# Mutational analysis of a minibinder designed against UPF0235 protein FV233_02995

The target was UPF0235 protein FV233_02995 from Alphaproteobacteria.

Target sequence: MRLTVRLTPRGGRDAVDGWIRDADGAPCLKVRVAAPPVDGAANTALERLIAGSLRIAAGAVQIVAGHQGRMKRLEITGVDDEALAKVFGVPG

Starting minibinder sequence: SKKEKKRKRNRELLKDPEFARQLGRVQGREHRKFEREARRLARRGRLTEAAEDRAYDRFAARMQRAMLRLVARFRRARR

This is the structural model for those sequences.
């Protein structure tokens, strides 16, 4: 399945902050990672946070677009909308 | 790819405590710069998602340059 994520620039611990809507009205998950945006460190941290939250293997979460920006598109294997909603809630 | 292998090798330096401390100091400084820029825009009524994204991109670019300089320094010190 596809999931759009917006990294927030706040430091501190890794956390999922909830749902927002982008300019097109599409659901987008707000996420914070402590790792700096260097040499893929923030991307790796994002994949691990999402996989850990869903209790799936890190390899099941892959960034497929937006590697260089704060808006990222993820492909998540082995998870459906219901499983995602159990962990992160339903987009408002 | 050779670029991804290099990035992975550089990320391994994050396990070195001294490297992590030095990069963390840079990250704190650059993040405070980003926050100041965002606050300035907000005071002027100009903080939009696009403006915040551009400020974030500047922060990320500075972090990448700092990372590369630090990697070079640590590799030289290990010779």
């Amino acid at each position: 399945m596809r999931l759009t994520v917006r990294l927030t620039p706040r430091g501190g611990r890794d956390a999922v902050d909830g749902w927002i809507r982008d300019a097109d009205g599409a659901p987008c998950l707000k996420v914070r990672v402590a790792a700096p945006p260097v040499d893929g460190a923030a991307n790796t941290a994002l994949e691990r946070l999402i996989a850990g939250s869903l209790r799936i293997a890190a390899g099941a979460v892959q960034i497929v677009a937006g590697h260089q920006g704060r808006m990222k598109r993820l492909e998540i294997t082995g998870v459906d909308d219901e499983a995602l909603a159990k962990v992160f809630g339903v987009p408002g | 790819s050779k670029k991804e292998k290099k990035r992975k090798r550089n990320r391994e330096l994050l396990k070195d405590p001294e490297f992590a401390r030095q990069l963390g100091r840079v990250q704190g400084r650059e993040h405070r710069k980003f926050e100041r820029e965002a606050r300035r825009l907000a005071r002027r009524g100009r903080l939009t998602e696009a403006a915040e994204d551009r400020a974030y991109d500047r922060f990320a670019a500075r972090m990448q340059r700092a990372m590369l300089r630090l990697v070079a320094r640590f590799r030289r010190a290990r010779r």

All structures and all effects on binding were computed with a model, and none was measured experimentally.

## Mutant 1

The starting binder, the first parent, received L14→I, D53→H, Y56→E and M67→W, and predicted affinity fell sharply. In the parent's helix 3, D53 formed salt bridges with target R6 and R70, Y56 lay against target P9 and R70, and M67 met target V38 and D39. L14, in helix 1, only grazed target A41. The mutant could not be placed reliably on the target. Losing the salt bridges or the aromatic ring may have contributed, but no mutation was isolated.

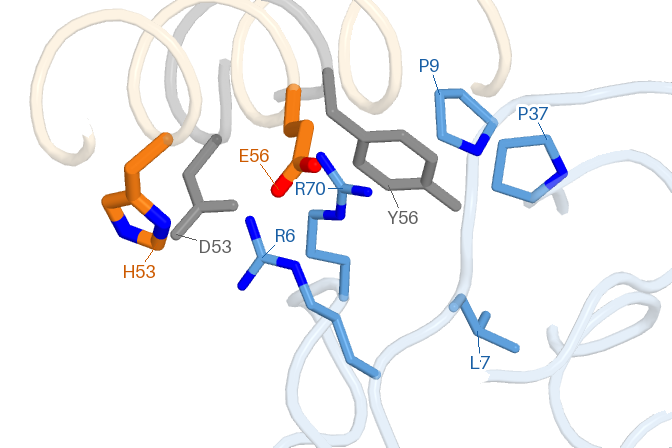
Y56→E and D53→H laid onto the parent's pose near target R6, P9 and R70, with old side chains gray, new ones orange and target residues blue. The close-ups each come from a single predicted structure, whose polar contacts are dashed; the text counts only contacts that most of the models share.

## Mutant 2

R7→Q and A60→E were together favored by the calculation, and this mutant became the parent. In helix 1, Q7 rested against target D39 as the arginine had. In helix 3, A60 had touched target P37, whereas the longer E60 reached target Q68 and hydrogen-bonded to the backbone of target G69. Binder L23 also gained a contact with target P36. Carboxylates readily accept hydrogen bonds from backbone amides, a plausible source of the gain, although this comparison did not separate the mutations.

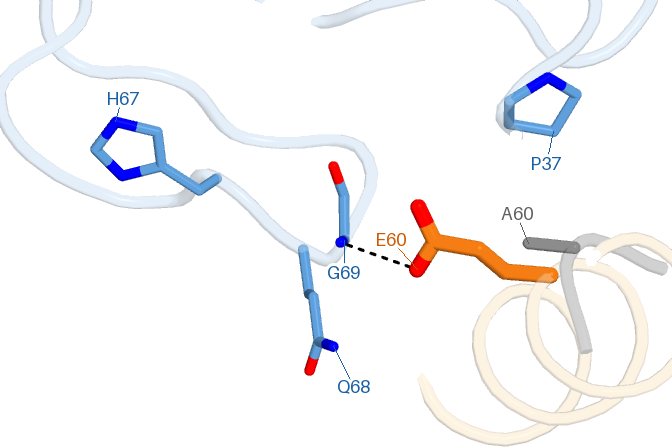
A60→E beside target P37, Q68 and G69.

## Mutant 3

With Y56→I alone, the binder was predicted to bind far worse, and tyrosine was retained. Y56 had spanned target P9, G69 and R70, and without it the model found no convincing bound arrangement. A flat aromatic ring can stack against proline and arginine, and the shorter, branched isoleucine probably could not cover the same surface.

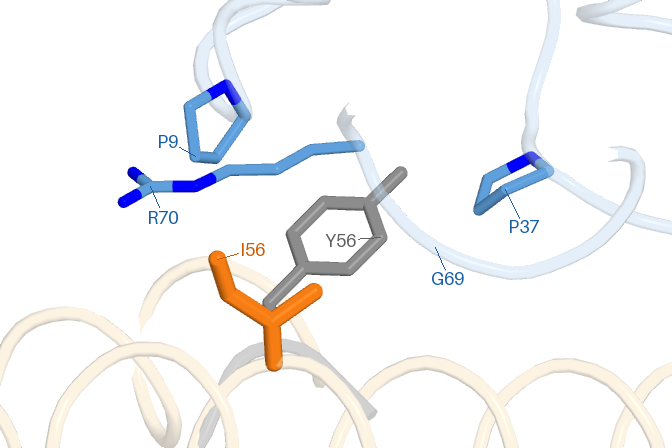
Y56→I superimposed on the parent's pose, with target P9, G69 and R70.

## Mutant 4

The combination of R11→N, H31→R, E35→N and E60→S ranked much lower and was discarded. In the parent, R11 and E60 hydrogen-bonded to the backbones of target D39 and G69, respectively. In helix 2, H31 contacted target P9 and R10, and E35 paired with that same arginine. The mutant's binding mode was uncertain. Repulsion between binder R31 and target R10 was one possible cause, and the short reach of S60 another.

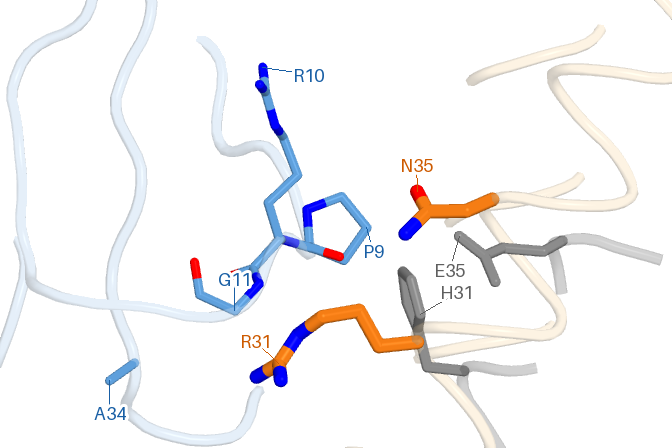
H31→R and E35→N near target P9, R10 and A34.

## Mutant 5

F59→L and M63→F made the modelled interaction much weaker, and neither was kept. These positions lay one turn apart in helix 3, where F59 covered target P37 and M63 covered target P37 and V38. No dependable complex emerged for the mutant. Both replacements were hydrophobic, which suggested that this patch depended on side-chain shape as well as nonpolar character.

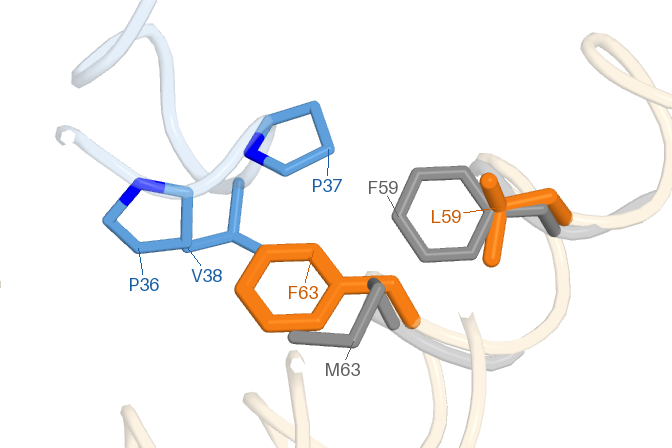
M63→F and F59→L overlaid on the parent's pose beside target P36, P37 and V38.

## Mutant 6

The calculation strongly disfavored a mutant carrying L14→I, E49→R, D57→E and Q64→A, so the parent stood. Binder L14, E49 and D57 had made only marginal contacts, but Q64 had hydrogen-bonded to both the backbone and side chain of target D39. Alanine cannot replace those bonds, and R49 would add positive charge near target R70. Either could explain why the mutant's placement was unresolved.

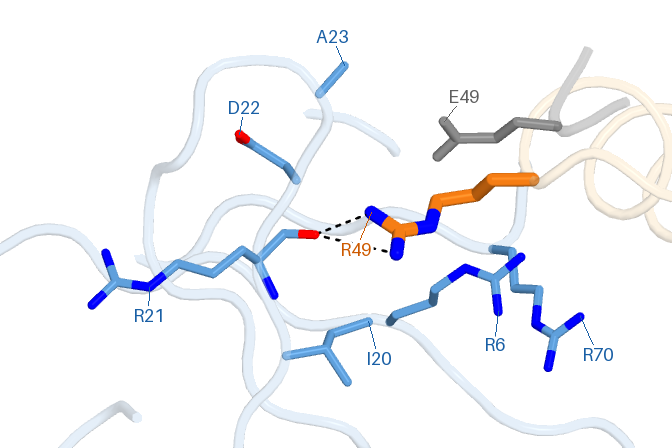
E49→R with target R6, D22, A23 and R70.

## Mutant 7

Predicted affinity was higher with E35→R and E49→P, and both were carried forward. Binder E35 had formed a salt bridge with target R10, whereas R35 made no persistent contact, so that bridge appeared dispensable. In helix 3, E49 had only brushed target A23 and R70, while P49 settled against target A23. This small nonpolar contact may have helped, but neither mutation was tested alone.

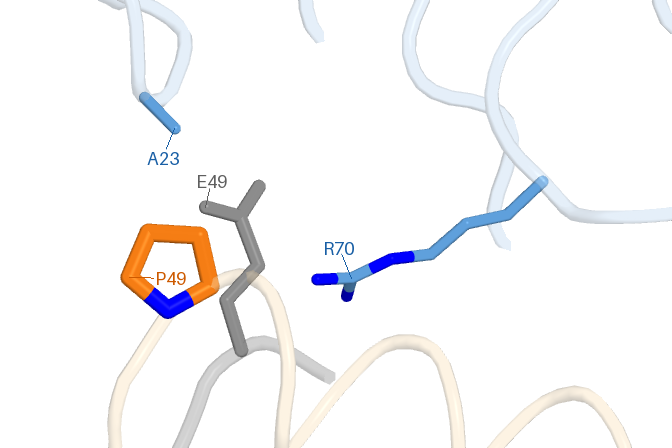
E49→P next to target A23 and R70.

## Mutant 8

The single mutation E52→Q ranked far below the parent and was rejected. E52, in helix 3, had lain alongside target R70 and formed a salt bridge with it. With glutamine, the model could no longer position the binder with confidence. Because glutamine is nearly the same size but neutral, the negative charge was probably what mattered beside this arginine.

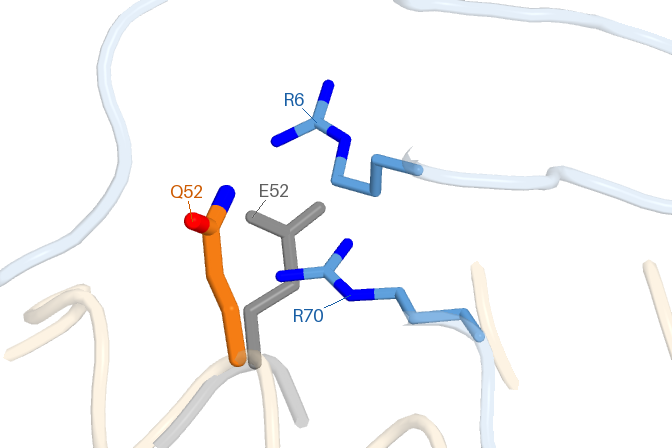
E52→Q placed on the parent's pose near target R6 and R70.

## Mutant 9

M67→F strengthened the modelled interaction and entered the parent. F67 contacted target V38 and D39, the same partners as the methionine, so the broader, more rigid ring presumably fitted that surface more closely. Elsewhere, binder E52 and D53 gained salt bridges with target R6, while target R70 lost its bridge to D53 and its packing with E52. Binder N10 also stopped packing against target D39. The benefit therefore need not have been entirely local.

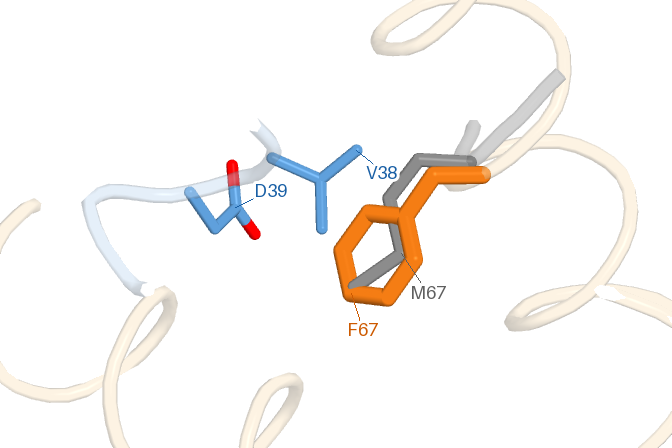
M67→F against target V38 and D39.

## Mutant 10

A binder with P49→Q and E60→D was predicted to bind much worse and was set aside. P49 had by this stage only a glancing contact with target R6, whereas Q49 lay against target R6 and D22. D60 kept the hydrogen bond to the backbone of target G69 but lost the glutamate's packing against target P37 and Q68. Aspartate, one methylene shorter, may have been unable to do both, although an effect of Q49 could not be excluded.

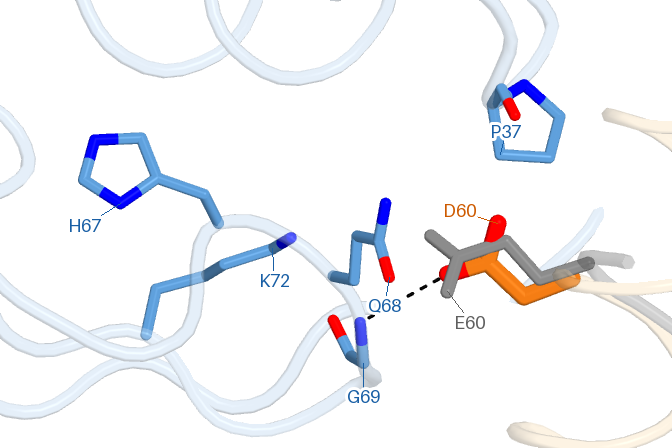
E60→D with target P37, Q68 and G69.

## Mutant 11

Introducing R11→F, E52→Q, E60→L and M63→D greatly lowered predicted affinity, and none was adopted. The complex was poorly defined. The new side chains could not reproduce the hydrogen bonds from R11 and E60 to the target backbone, or the salt bridges from E52 to target R6 and R70. D63 also put a charge where methionine had covered the nonpolar target P37 and V38. E52→Q had already been damaging alone and might have sufficed here.

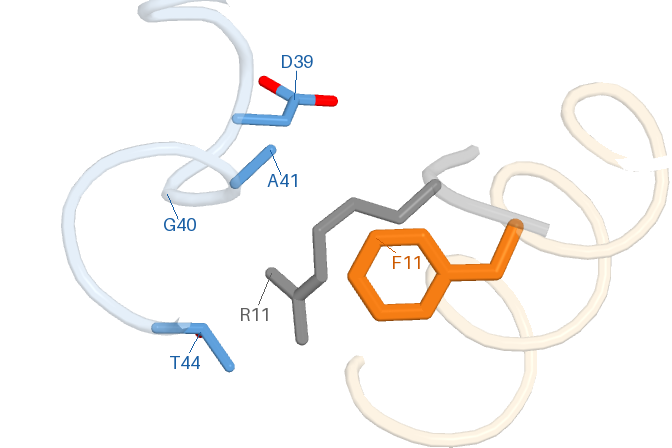
R11→F mapped onto the parent's pose near target D39, G40 and A41.

## Mutant 12

L68→F was heavily disfavored by the calculation, and leucine stayed. L68 sat in helix 3 at the edge of the interface, scarcely reaching target D39, and F68 made fuller contact with that residue. Binder Q64 meanwhile lost its hydrogen bond to the side chain of target D39, gaining one to the backbone of target P37 and a contact with target V38. The ring may have disturbed a better polar arrangement, but the contacts did not clearly explain so large a loss.

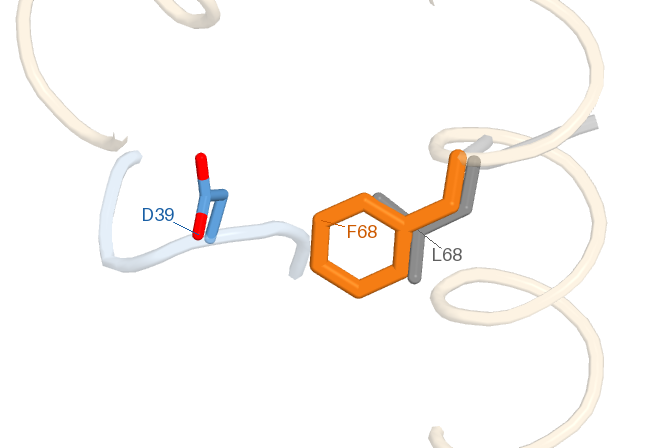
L68→F beside target D39.

## Mutant 13

The modelled interaction weakened markedly with Q7→K, R29→K, M63→L and Q64→D, leaving the parent unchanged. Q7 had touched target D39, and R29 had no lasting target contact. No trustworthy pose was obtained for the mutant. D64 replaced a hydrogen-bond donor to target D39 with a like charge, which was probably repulsive, and the branched L63 may have fitted target P37 and V38 less well than methionine.

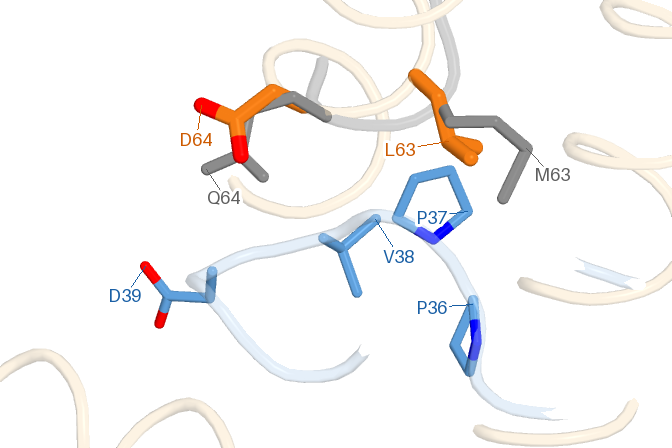
M63→L and Q64→D along target P36, P37, V38 and D39.

## Mutant 14

The mutant combining R11→N, P49→E, L70→Q and R79→Q ranked higher and replaced the parent. N11 preserved the hydrogen bond to the backbone of target D39 without the arginine's packing against target D39 and A41. Where P49 had skimmed target R6, the restored E49 contacted target A23 and hydrogen-bonded to its backbone. Binder positions 70 and 79 had no stable target contact before or after.

Binder Q27 gained hydrogen bonds to the backbones of target P9 and A34, and E52 again lay against target R70. The bond from binder N10 to target D39 was lost, as were the bridges from E52 and D53 to target R6. The new backbone bonds may have outweighed these losses, but no single mutation could be credited.

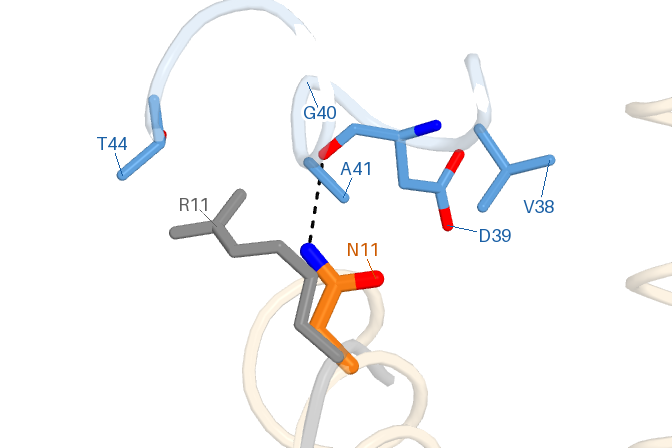
R11→N near target V38, D39, G40 and A41.

## Mutant 15

After E52→R and F59→L, predicted affinity was far lower, and both were dropped. The parent had paired E52 with target R70 and set F59 against target P37, whereas the mutant had no well-defined position on the target. The charge reversal probably caused repulsion, consistent with the result for E52→Q. F59→L was never tested alone, so its share was unknown.

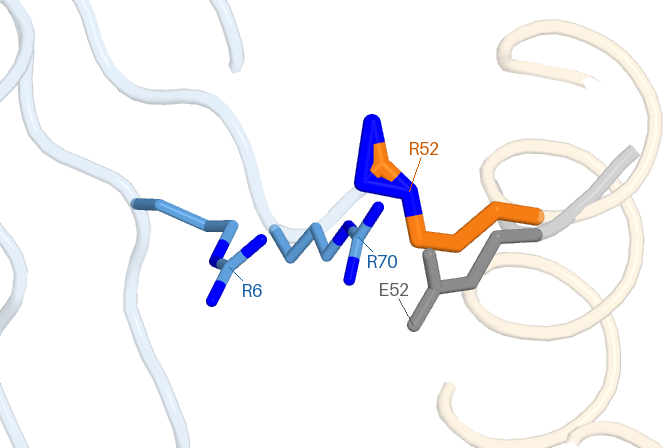
E52→R superimposed on the parent's pose, with target R6 and R70.

## Mutant 16

The reversion F67→M was predicted to bind far worse, so phenylalanine remained. Without the ring against target V38 and D39, the model did not settle on a bound structure. This agreed with mutant 9. Methionine had supported a defined complex in earlier parents, which suggested that the binder had since come to rely more on F67.

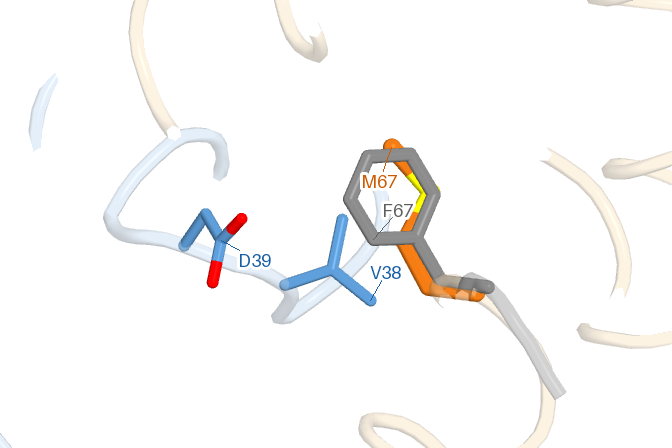
F67→M overlaid on the parent's pose beside target V38 and D39.

## Mutant 17

The reversion E60→A ranked much lower, and glutamate was kept. A60 still touched target P37 but lost the hydrogen bond to the backbone of target G69. Binder Q27 lost its bond to target P9 and its contact with target R10, and E49 exchanged packing against target A23 for a salt bridge with target R6. New contacts from binder H31 and F34 to target P9 evidently did not compensate. This mutant isolated position 60 and supported a role for A60→E in the gain of mutant 2.

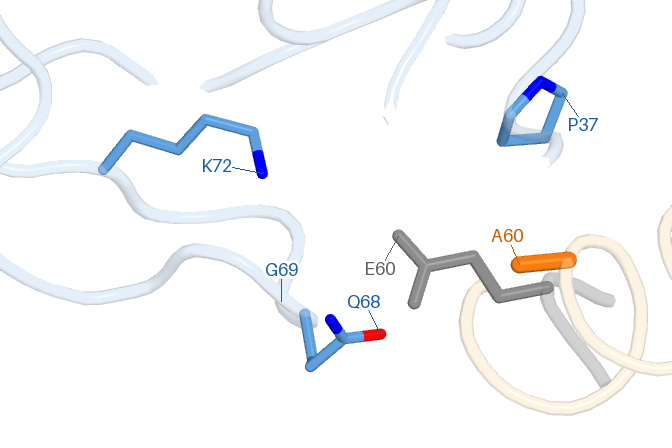
E60→A with target P37, Q68 and G69.

## Mutant 18

Together, Q7→M, E52→L, E60→P and M63→W were strongly disfavored by the calculation and were not retained. No reliable binding geometry was found. The mutations removed the salt bridge from E52 to target R70 and the hydrogen bond from E60 to target G69, and replaced Q7 beside target D39. Proline may also have distorted helix 3, and tryptophan may have been too bulky for target P37 and V38.

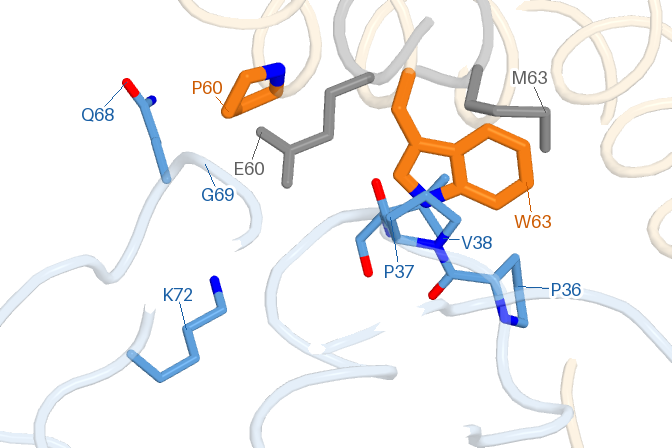
M63→W and E60→P laid onto the parent's pose near target P37, V38, Q68 and G69.

## Final design and target preferences

Mutant 14 was the best design overall, ranking far above the starting binder with a confidently predicted interface. It carried R7→Q, R11→N, E35→R, A60→E, M67→F, L70→Q and R79→Q, with position 49 back at its original glutamate.

Final sequence: SKKEKKQKRNNELLKDPEFARQLGRVQGREHRKFRREARRLARRGRLTEAAEDRAYDRFEARMQRAFLRQVARFRRARQ

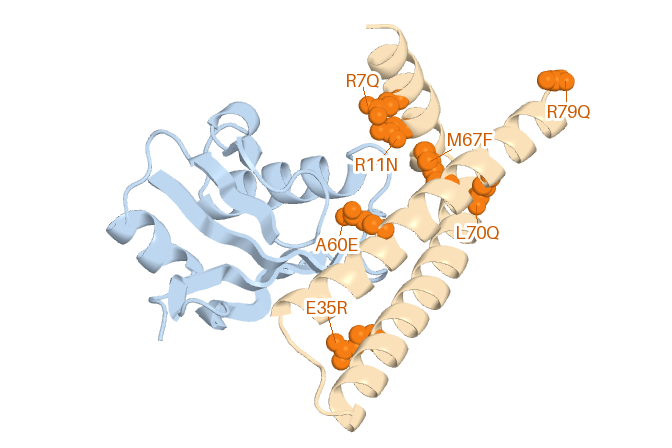
The final complex, with the target pale blue, the binder pale orange and side chains that differ from the start as orange spheres.

The predictions favored an interface carried mainly by binder helix 3. Single mutations gave the clearest preferences: a negative charge at position 52 beside target R70, tyrosine at 56 across target P9, G69 and R70, glutamate at 60 reaching the backbone of target G69, and phenylalanine at 67 against target V38 and D39.

Combined mutations gave less direct support for nonpolar F59 and M63 over the target's P37–V38 patch, a neutral hydrogen-bond donor at 64 facing target D39, and an acid at 53 near target R70. In the final model, polar binder residues also engaged the backbone of target loops: N11 at target D39, Q27 at target P9 and A34, and E49 at target A23.

The predictions argued against neutralizing binder E52, shortening E60, replacing the rings at 56 and 67 with the nonaromatic side chains tried, or placing phenylalanine at 68. They favored matched charge, reach and shape, and an added contact did not by itself ensure higher predicted affinity.